# Reading a nanobody interface, one variant at a time

The starting design is a 126-residue nanobody whose three binding loops, CDR1 to CDR3, rest against helices of a DUF1311 domain-containing protein from Salmonella enterica.

Starting design: QVQLQESGGGLVQAGGSLTLSCAVSGLTLSDYAAGWFRQAPGKEREFVAAISRPGFIAYYTDSVKGRFTISRDNAKNTVFLQMNSLKPEDTAVYYCAAGEGSFLSLIRGDVDDAYWGQGTQVTVSS

Target: MKKALILCLMFSFSSMADQYSACIDKSDGVTSNIRDCDVQEMERLDHLLNKAYKHIINELKQNEQPEQVNRLKEAQRAWLKYRDANCGFIYSETGGTIDLLNGDGCIIEMTKDRAKQLEEFAEQYD

Modelled complex:
């Protein structure tokens, strides 16, 4: 990343990324502590996703595109169901405690990817 | 018509246990995150617990951690709250909720589109 971009992102993203990495470091590999960190990261990513989603919804409403509002709402509802089902498979893969961590990772990764996709859609209206 | 019906409340002595149930009709509960809230006399409604759609992630307010367990049985369209080691400050009307967002929306209080039950009274005597 360029140094000027890093300075701006350091105010927003650096402190957030540091929090998850620091939380994992403090976990000492204990599953319940790791899972607490995973929920905090899920909350951060969910906030980013919903911010982008609401931005797109508001722009579509301002542009009087109600059919597109409905399509995006339905897409997001379907995506949430898909994410939870897909990661539910991972959460049940072996029956052991590693499944809990792999499933948490699945939620984190899929939510991160969806947030990026919605942020890219939102850029069309800036 | 969507209906959430709580049951299992009542009068119990401090240190006792209760199991709350929330039977849901008019929607498929597995499509929704679920949670429990409570309202003590003269206080605002507060978050108690939330659970993800497949049931692998649960989150609790600090005052009930280790004492309460949220669970769901999607095949029976039912959410549960097991309450152990009850204290007089747990006295409240308990409400179940189902939300179209992630379970994190319930934790944040982003509940404008949530479905709510009518509530069940829990009274813990000292």
């Amino acid at each position: 990343m360029k140094k000027a971009l890093i300075l701006c992102l350091m105010f927003s993203f650096s402190s957030m990324a540091d929090q998850y990495s620091a939380c994992i470091d403090k976990s000492d590999g204990v599953t319940s502590n790791i899972r607490d960190c995973d929920v905090q990261e899920m909350e951060r990513l969910d906030h980013l996703l919903n911010k982008a989603y609401k931005h797109i919804i508001n722009e579509l409403k301002q542009n009087e595109q109600p059919e597109q509002v409905n399509r995006l709402k339905e897409a997001q509802r379907a995506w949430l169901k898909y994410r939870d089902a897909n990661c539910g498979f991972i959460y049940s893969e072996t029956g052991g405690t590693i499944d809990l961590l792999n499933g948490d990772g699945c939620i984190i990764e899929m939510t991160k990817d969806r947030a990026k996709q919605l942020e890219e859609f939102a850029e069309q209206y800036d | 018509q969507v209906q959430l019906q709580e049951s299992g409340g009542g009068l119990v002595q401090a240190g006792g246990s209760l199991t709350l149930s929330c039977a849901v009709s008019g929607l498929t509960l597995s499509d929704y995150a679920a949670g429990w809230f409570r309202q003590a006399p003269g206080k605002e409604r507060e978050f108690v617990a939330a659970i993800s759609r497949p049931g692998f992630i649960a989150y609790y307010t600090d005052s009930v951690k280790g004492r309460f367990t949220i669970s769901r049985d999607n095949a029976k369209n039912t959410v549960f709250l097991q309450m152990n080691s009850l204290k007089p400050e747990d006295t409240a009307v308990y409400y179940c909720a189902a939300g179209e967002g992630s379970f994190l929306s319930l934790i944040r209080g982003d509940v404008d589109d949530a479905y709510w039950g009518q509530g069940t009274q829990v009274t813990v005597s000292s």

All structures and changes in binding here are computed, not measured. Numbering runs sequentially along each chain and follows no antibody scheme.

In CDR1, D31 lies against target K81. In CDR2, R53 forms a salt bridge with target D84, which P54 also touches, while F56 and I57 meet target Y91. In CDR3, L104 rests on a target helix, and E100 and R108 form salt bridges with target R77 and D46, respectively. Every substitution below is in the binder.

## 1. L104->F

Q: Is the L104->F variant predicted to bind less well than the starting design?

A: No, it is predicted to bind far better, and F104 is carried forward. Leucine touches target M42, E43 and D46; phenylalanine keeps these and reaches V39. A flat ring may suit this surface better than a branched chain, though size need not be the reason.

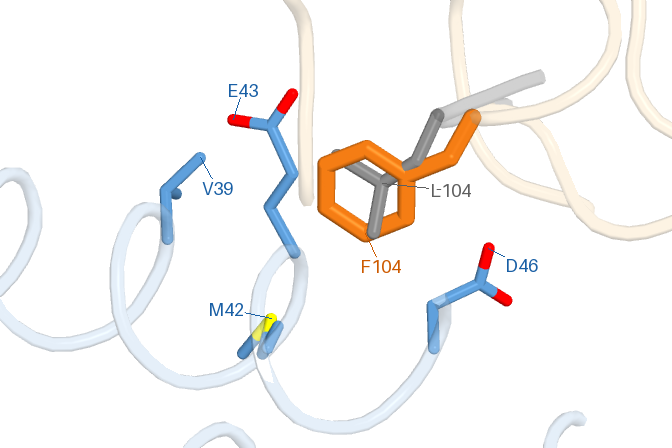
L104->F, with the old side chain gray, the new one orange, and target V39, M42, E43 and D46 blue. Dashes in these pictures mark polar contacts in a single prediction; the text goes by what most predictions agree on, which may be fewer bonds.

## 2. I57->F

Q: Could you check whether I57->F gives the target a stronger predicted partner than the best design so far?

A: No, a far weaker one, so I57 stays. The ring keeps isoleucine's contacts with target M42 and Y91 and adds V39, but neighboring F56 loses its backbone hydrogen bond to target R35. The extra bulk probably displaces CDR2.

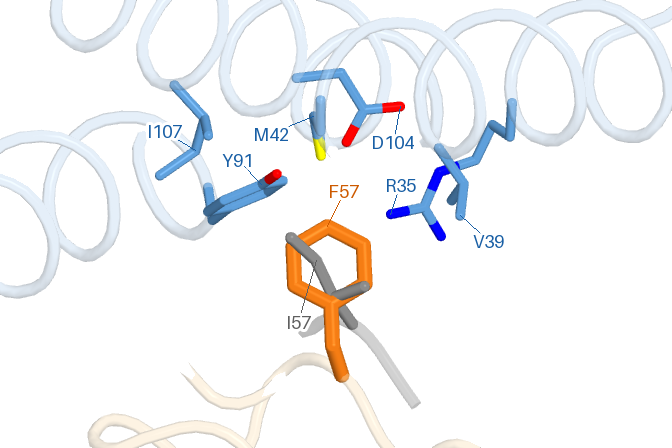
I57->F near target R35, V39, M42 and Y91.

## 3. I57->K

Q: True or false: relative to the best design so far, I57->K is expected to favor binding.

A: False; it is expected to strongly disfavor binding and is dropped. No reliable bound arrangement emerges, so new contacts are unknown. A charge may be unwelcome where isoleucine meets the largely nonpolar target M42 and Y91.

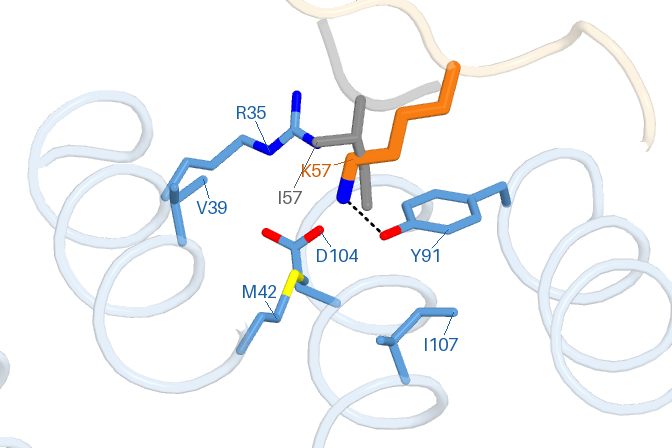
I57->K near target R35, V39, M42 and Y91.

## 4. F56->L

Q: Does predicted binding survive F56->L intact?

A: No, it weakens greatly, and F56 stays. Phenylalanine lies against target Y91 and makes a backbone hydrogen bond to R35, whereas the leucine variant cannot be placed with confidence. Leucine may be a poor replacement for the ring-to-ring contact.

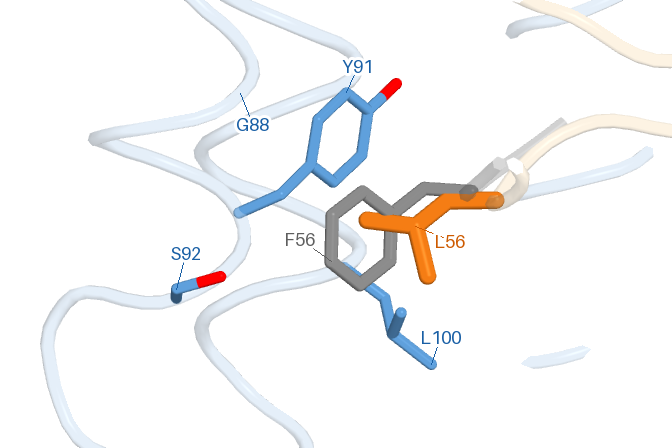
F56->L near target G88, Y91, S92 and L100.

## 5. P54->N

Q: For the P54->N variant, indicate the direction of any predicted change in binding.

A: Upward: predicted binding improves, and N54 is carried forward. Proline rests on target D84 and G88. Asparagine hydrogen-bonds to the D84 backbone and touches G88 and Y91, while binder I57 leaves Y91. The new bond, which proline cannot donate, plausibly explains the gain.

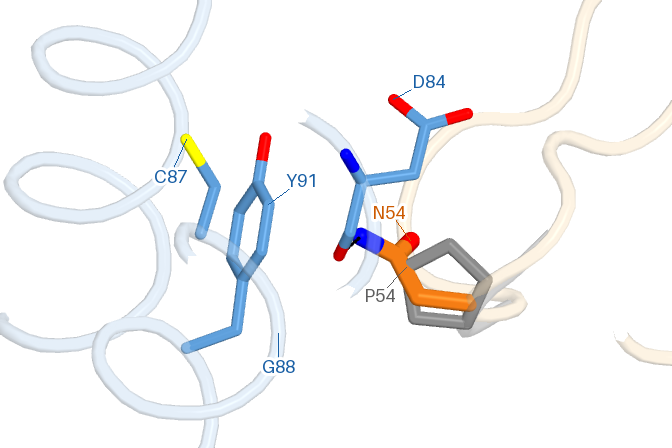
P54->N near target D84, C87, G88 and Y91.

## 6. R53->K

Q: Is the R53->K variant predicted to bind less well than the best design so far?

A: Yes, far less well, so R53 stays. Lysine keeps the charge but loses the salt bridge to target D84 and finds no lasting partner. The nanobody shifts, and its N54 hydrogen bond disappears. Arginine's longer reach and broad charged tip may hold CDR2 in place.

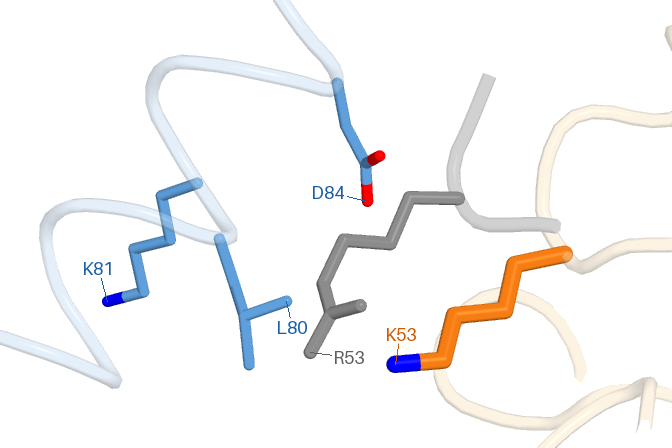
R53->K near target L80, K81 and D84.

## 7. D31->N, E100->D, F104->N

Q: Could you check whether D31->N, E100->D and F104->N together give the target a stronger predicted partner?

A: No, a weaker one, and none is kept. N31 still touches target K81 but loses the salt bridge, while D100 preserves the bridge to target R77. N104 hydrogen-bonds to target E43 but gives up V39 and M42. No single substitution can be blamed.

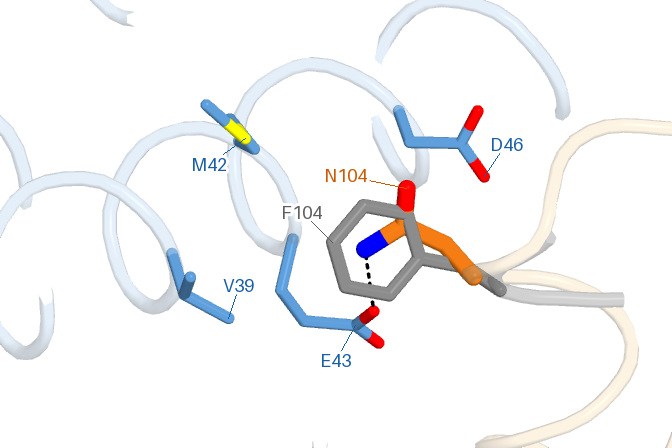
F104->N near target V39, M42, E43 and D46.

## 8. D31->I

Q: True or false: D31->I is expected to favor binding.

A: False; it is expected to strongly disfavor binding, and D31 stays. Aspartate forms a salt bridge with target K81, which isoleucine only grazes. This CDR1 position seems to need a negative charge opposite the lysine.

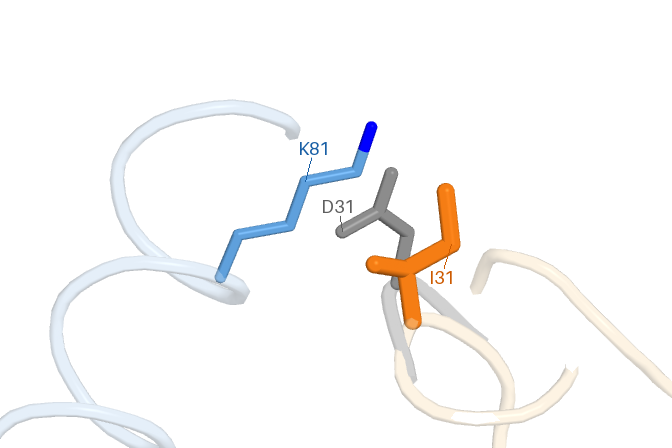
D31->I near target K81.

## 9. F56->V, R108->Y, D113->F

Q: Does predicted binding survive F56->V, R108->Y and D113->F intact?

A: No, it weakens sharply, and all are dropped. The variant removes the ring facing target Y91 and the charge paired with target D46; D113 in CDR3 only brushes target R77 to begin with. The complex is too uncertain to show which change matters.

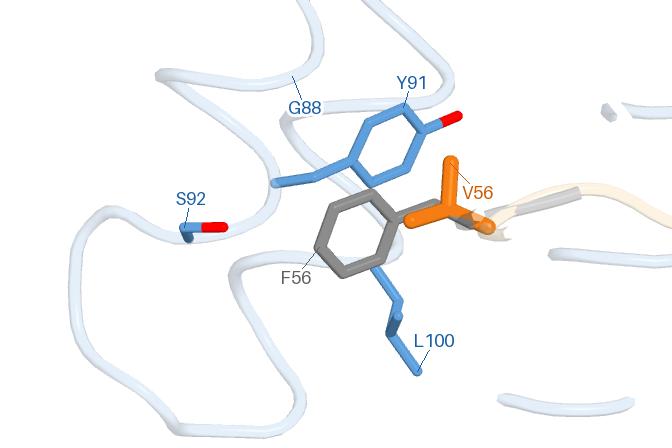
F56->V near target G88, Y91, S92 and L100.

## 10. R53->Y, F56->Y, F104->Y

Q: With R53->Y, F56->Y and F104->Y, which way does predicted binding move, if at all?

A: Steeply downward, and none is kept. Y53 cannot form arginine's salt bridge to target D84, and the other substitutions add hydroxyls to rings facing target Y91 and M42. With no dependable placement, the cause remains open.

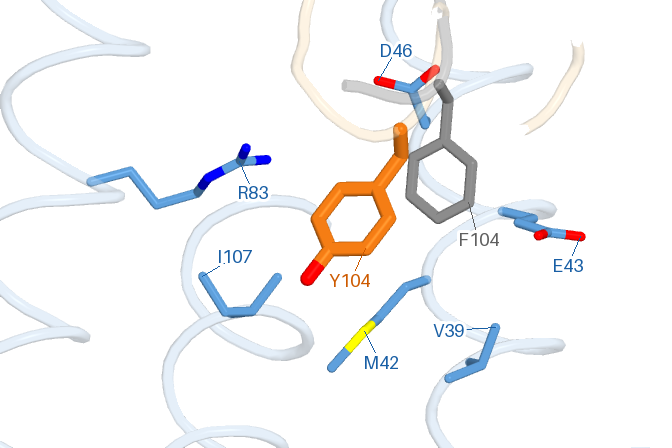
F104->Y near target V39, M42, E43 and D46.

## 11. F104->L

Q: Is the F104->L variant predicted to bind less well than the best design so far?

A: Yes, far less well, so F104 stays. Leucine holds target M42 and D46 but loses V39 and E43. The preference for phenylalanine over leucine persists with binder N54 present.

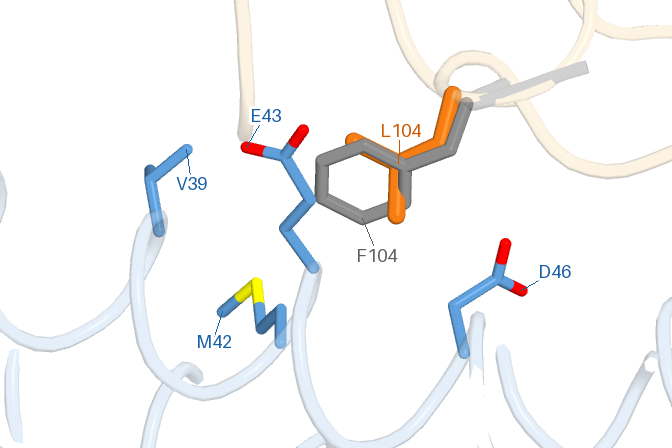
F104->L near target V39, M42, E43 and D46.

## 12. F104->A

Q: Could you check whether F104->A gives the target a stronger predicted partner?

A: No, a roughly equivalent one, and F104 stays. Alanine keeps target E43 and D46 but loses V39 and M42. Meanwhile, binder Y59 reaches target V39, and binder S102 hydrogen-bonds to target R83. These may compensate, but the contacts do not clearly explain why alanine is tolerated when leucine is not.

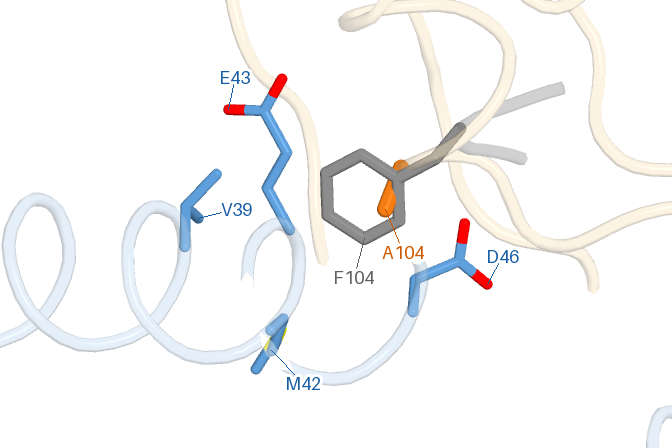
F104->A near target V39, M42, E43 and D46.

## 13. R53->K, F56->W, F104->L

Q: True or false: combining R53->K, F56->W and F104->L is expected to favor binding.

A: False; it is expected to strongly disfavor binding and is dropped. W56 keeps target R35 and Y91 and adds G88, but K53 scarcely reaches target D84, L104 loses target V39, and the nanobody shifts. K53 and L104 are each costly alone, so tryptophan's own effect is unknown.

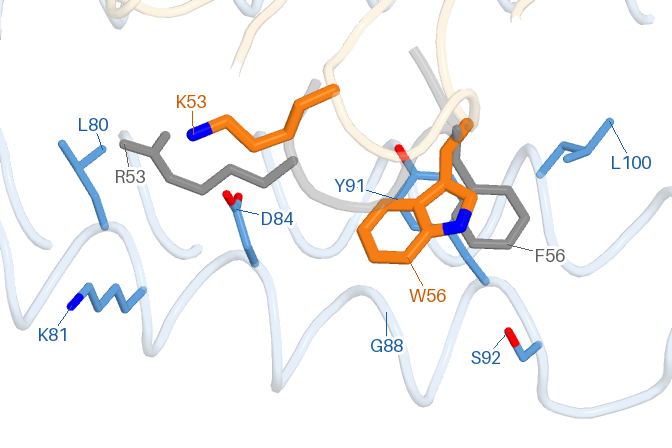
F56->W and R53->K near target K81, D84, G88 and Y91.

## 14. F56->P

Q: Does predicted binding survive F56->P intact?

A: No, it weakens greatly, and F56 stays. Proline retains the backbone hydrogen bond to target R35, still touches Y91 and adds L100, so its own contacts do not explain the loss. Binder N54 leaves target G88 and Y91, suggesting that the loop sits differently without the aromatic ring.

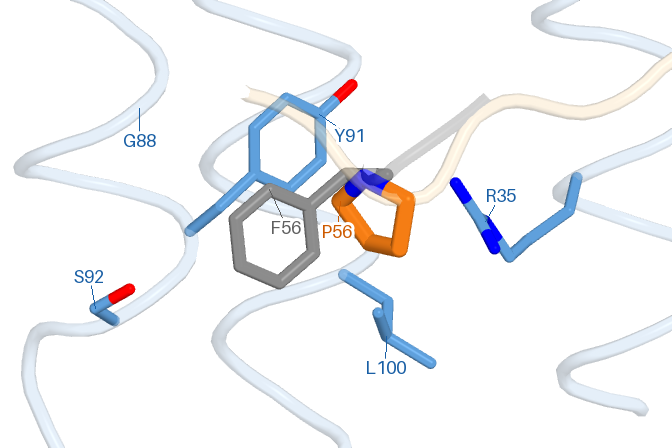
F56->P near target R35, G88, Y91 and L100.

## 15. R53->F

Q: For the R53->F variant, indicate the direction of any predicted change in binding.

A: Downward: predicted binding deteriorates greatly, and R53 stays. The ring lies against target K81 and D84 but cannot replace the salt bridge to D84. As with lysine, losing arginine's particular grip is the likely cost.

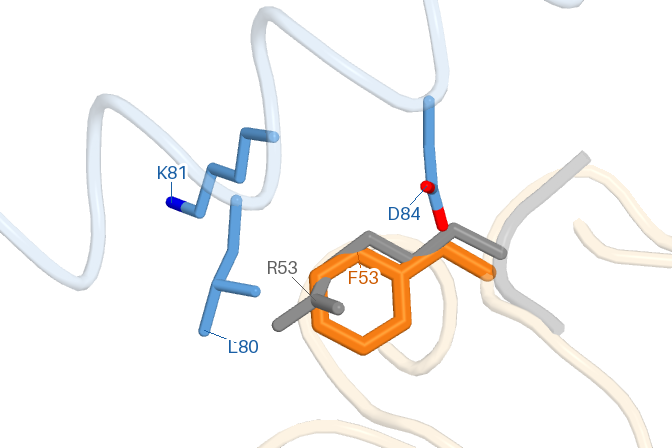
R53->F near target L80, K81 and D84.

## 16. I57->V, A58->T, L106->F

Q: Is the variant with I57->V, A58->T and L106->F predicted to bind less well than the best design so far?

A: No, it is predicted to bind better, and all are kept. V57 touches target M42 as isoleucine does. Positions 58 in CDR2 and 106 in CDR3 make no lasting target contact before or after. Elsewhere, binder Y59 meets target V39, binder R108 meets target N50, and binder D110 forms a salt bridge with target K54. The benefit may be indirect and cannot be assigned to one substitution.

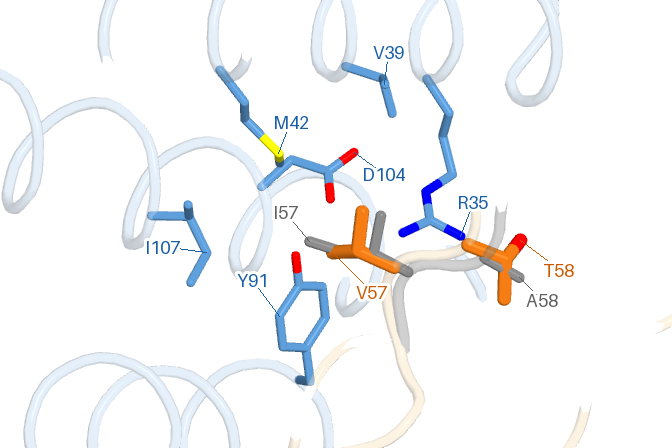
I57->V and A58->T, shown with target R35, V39, M42 and Y91.

## What this target wants

The best design overall carries P54->N, I57->V, A58->T, L104->F and L106->F. It is predicted to bind far better than the start, with a confidently modelled interface.

Final design: QVQLQESGGGLVQAGGSLTLSCAVSGLTLSDYAAGWFRQAPGKEREFVAAISRNGFVTYYTDSVKGRFTISRDNAKNTVFLQMNSLKPEDTAVYYCAAGEGSFFSFIRGDVDDAYWGQGTQVTVSS

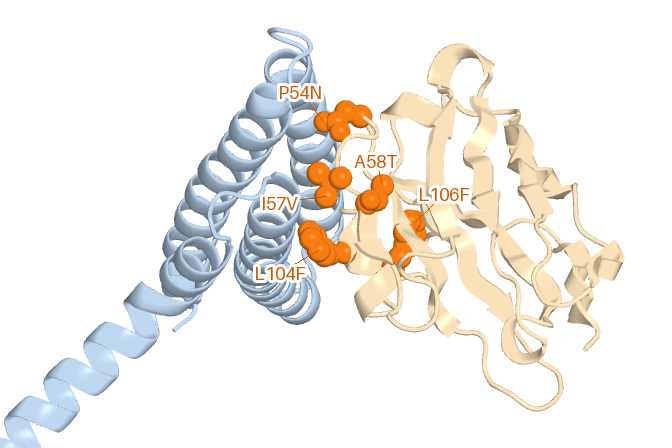
The final complex, with the target pale blue, the binder pale orange, and side chains that differ from the start as orange spheres.

The predictions favor complementary charges, especially binder R53 opposite target D84 and binder D31 opposite target K81. Binder E100, R108 and D110 pair with target R77, D46 and K54, respectively, though none is tested alone.

In CDR2, they also favor asparagine at 54 to bond with the target backbone, phenylalanine at 56 against target Y91, and a modest branched, nonpolar side chain at 57 against target M42. At binder position 104, they favor phenylalanine along the target helix from V39 to D46, with alanine about as good.

The predictions argue against isoleucine at binder position 31, lysine or phenylalanine at 53 or 57, leucine or proline at 56, and leucine at 104.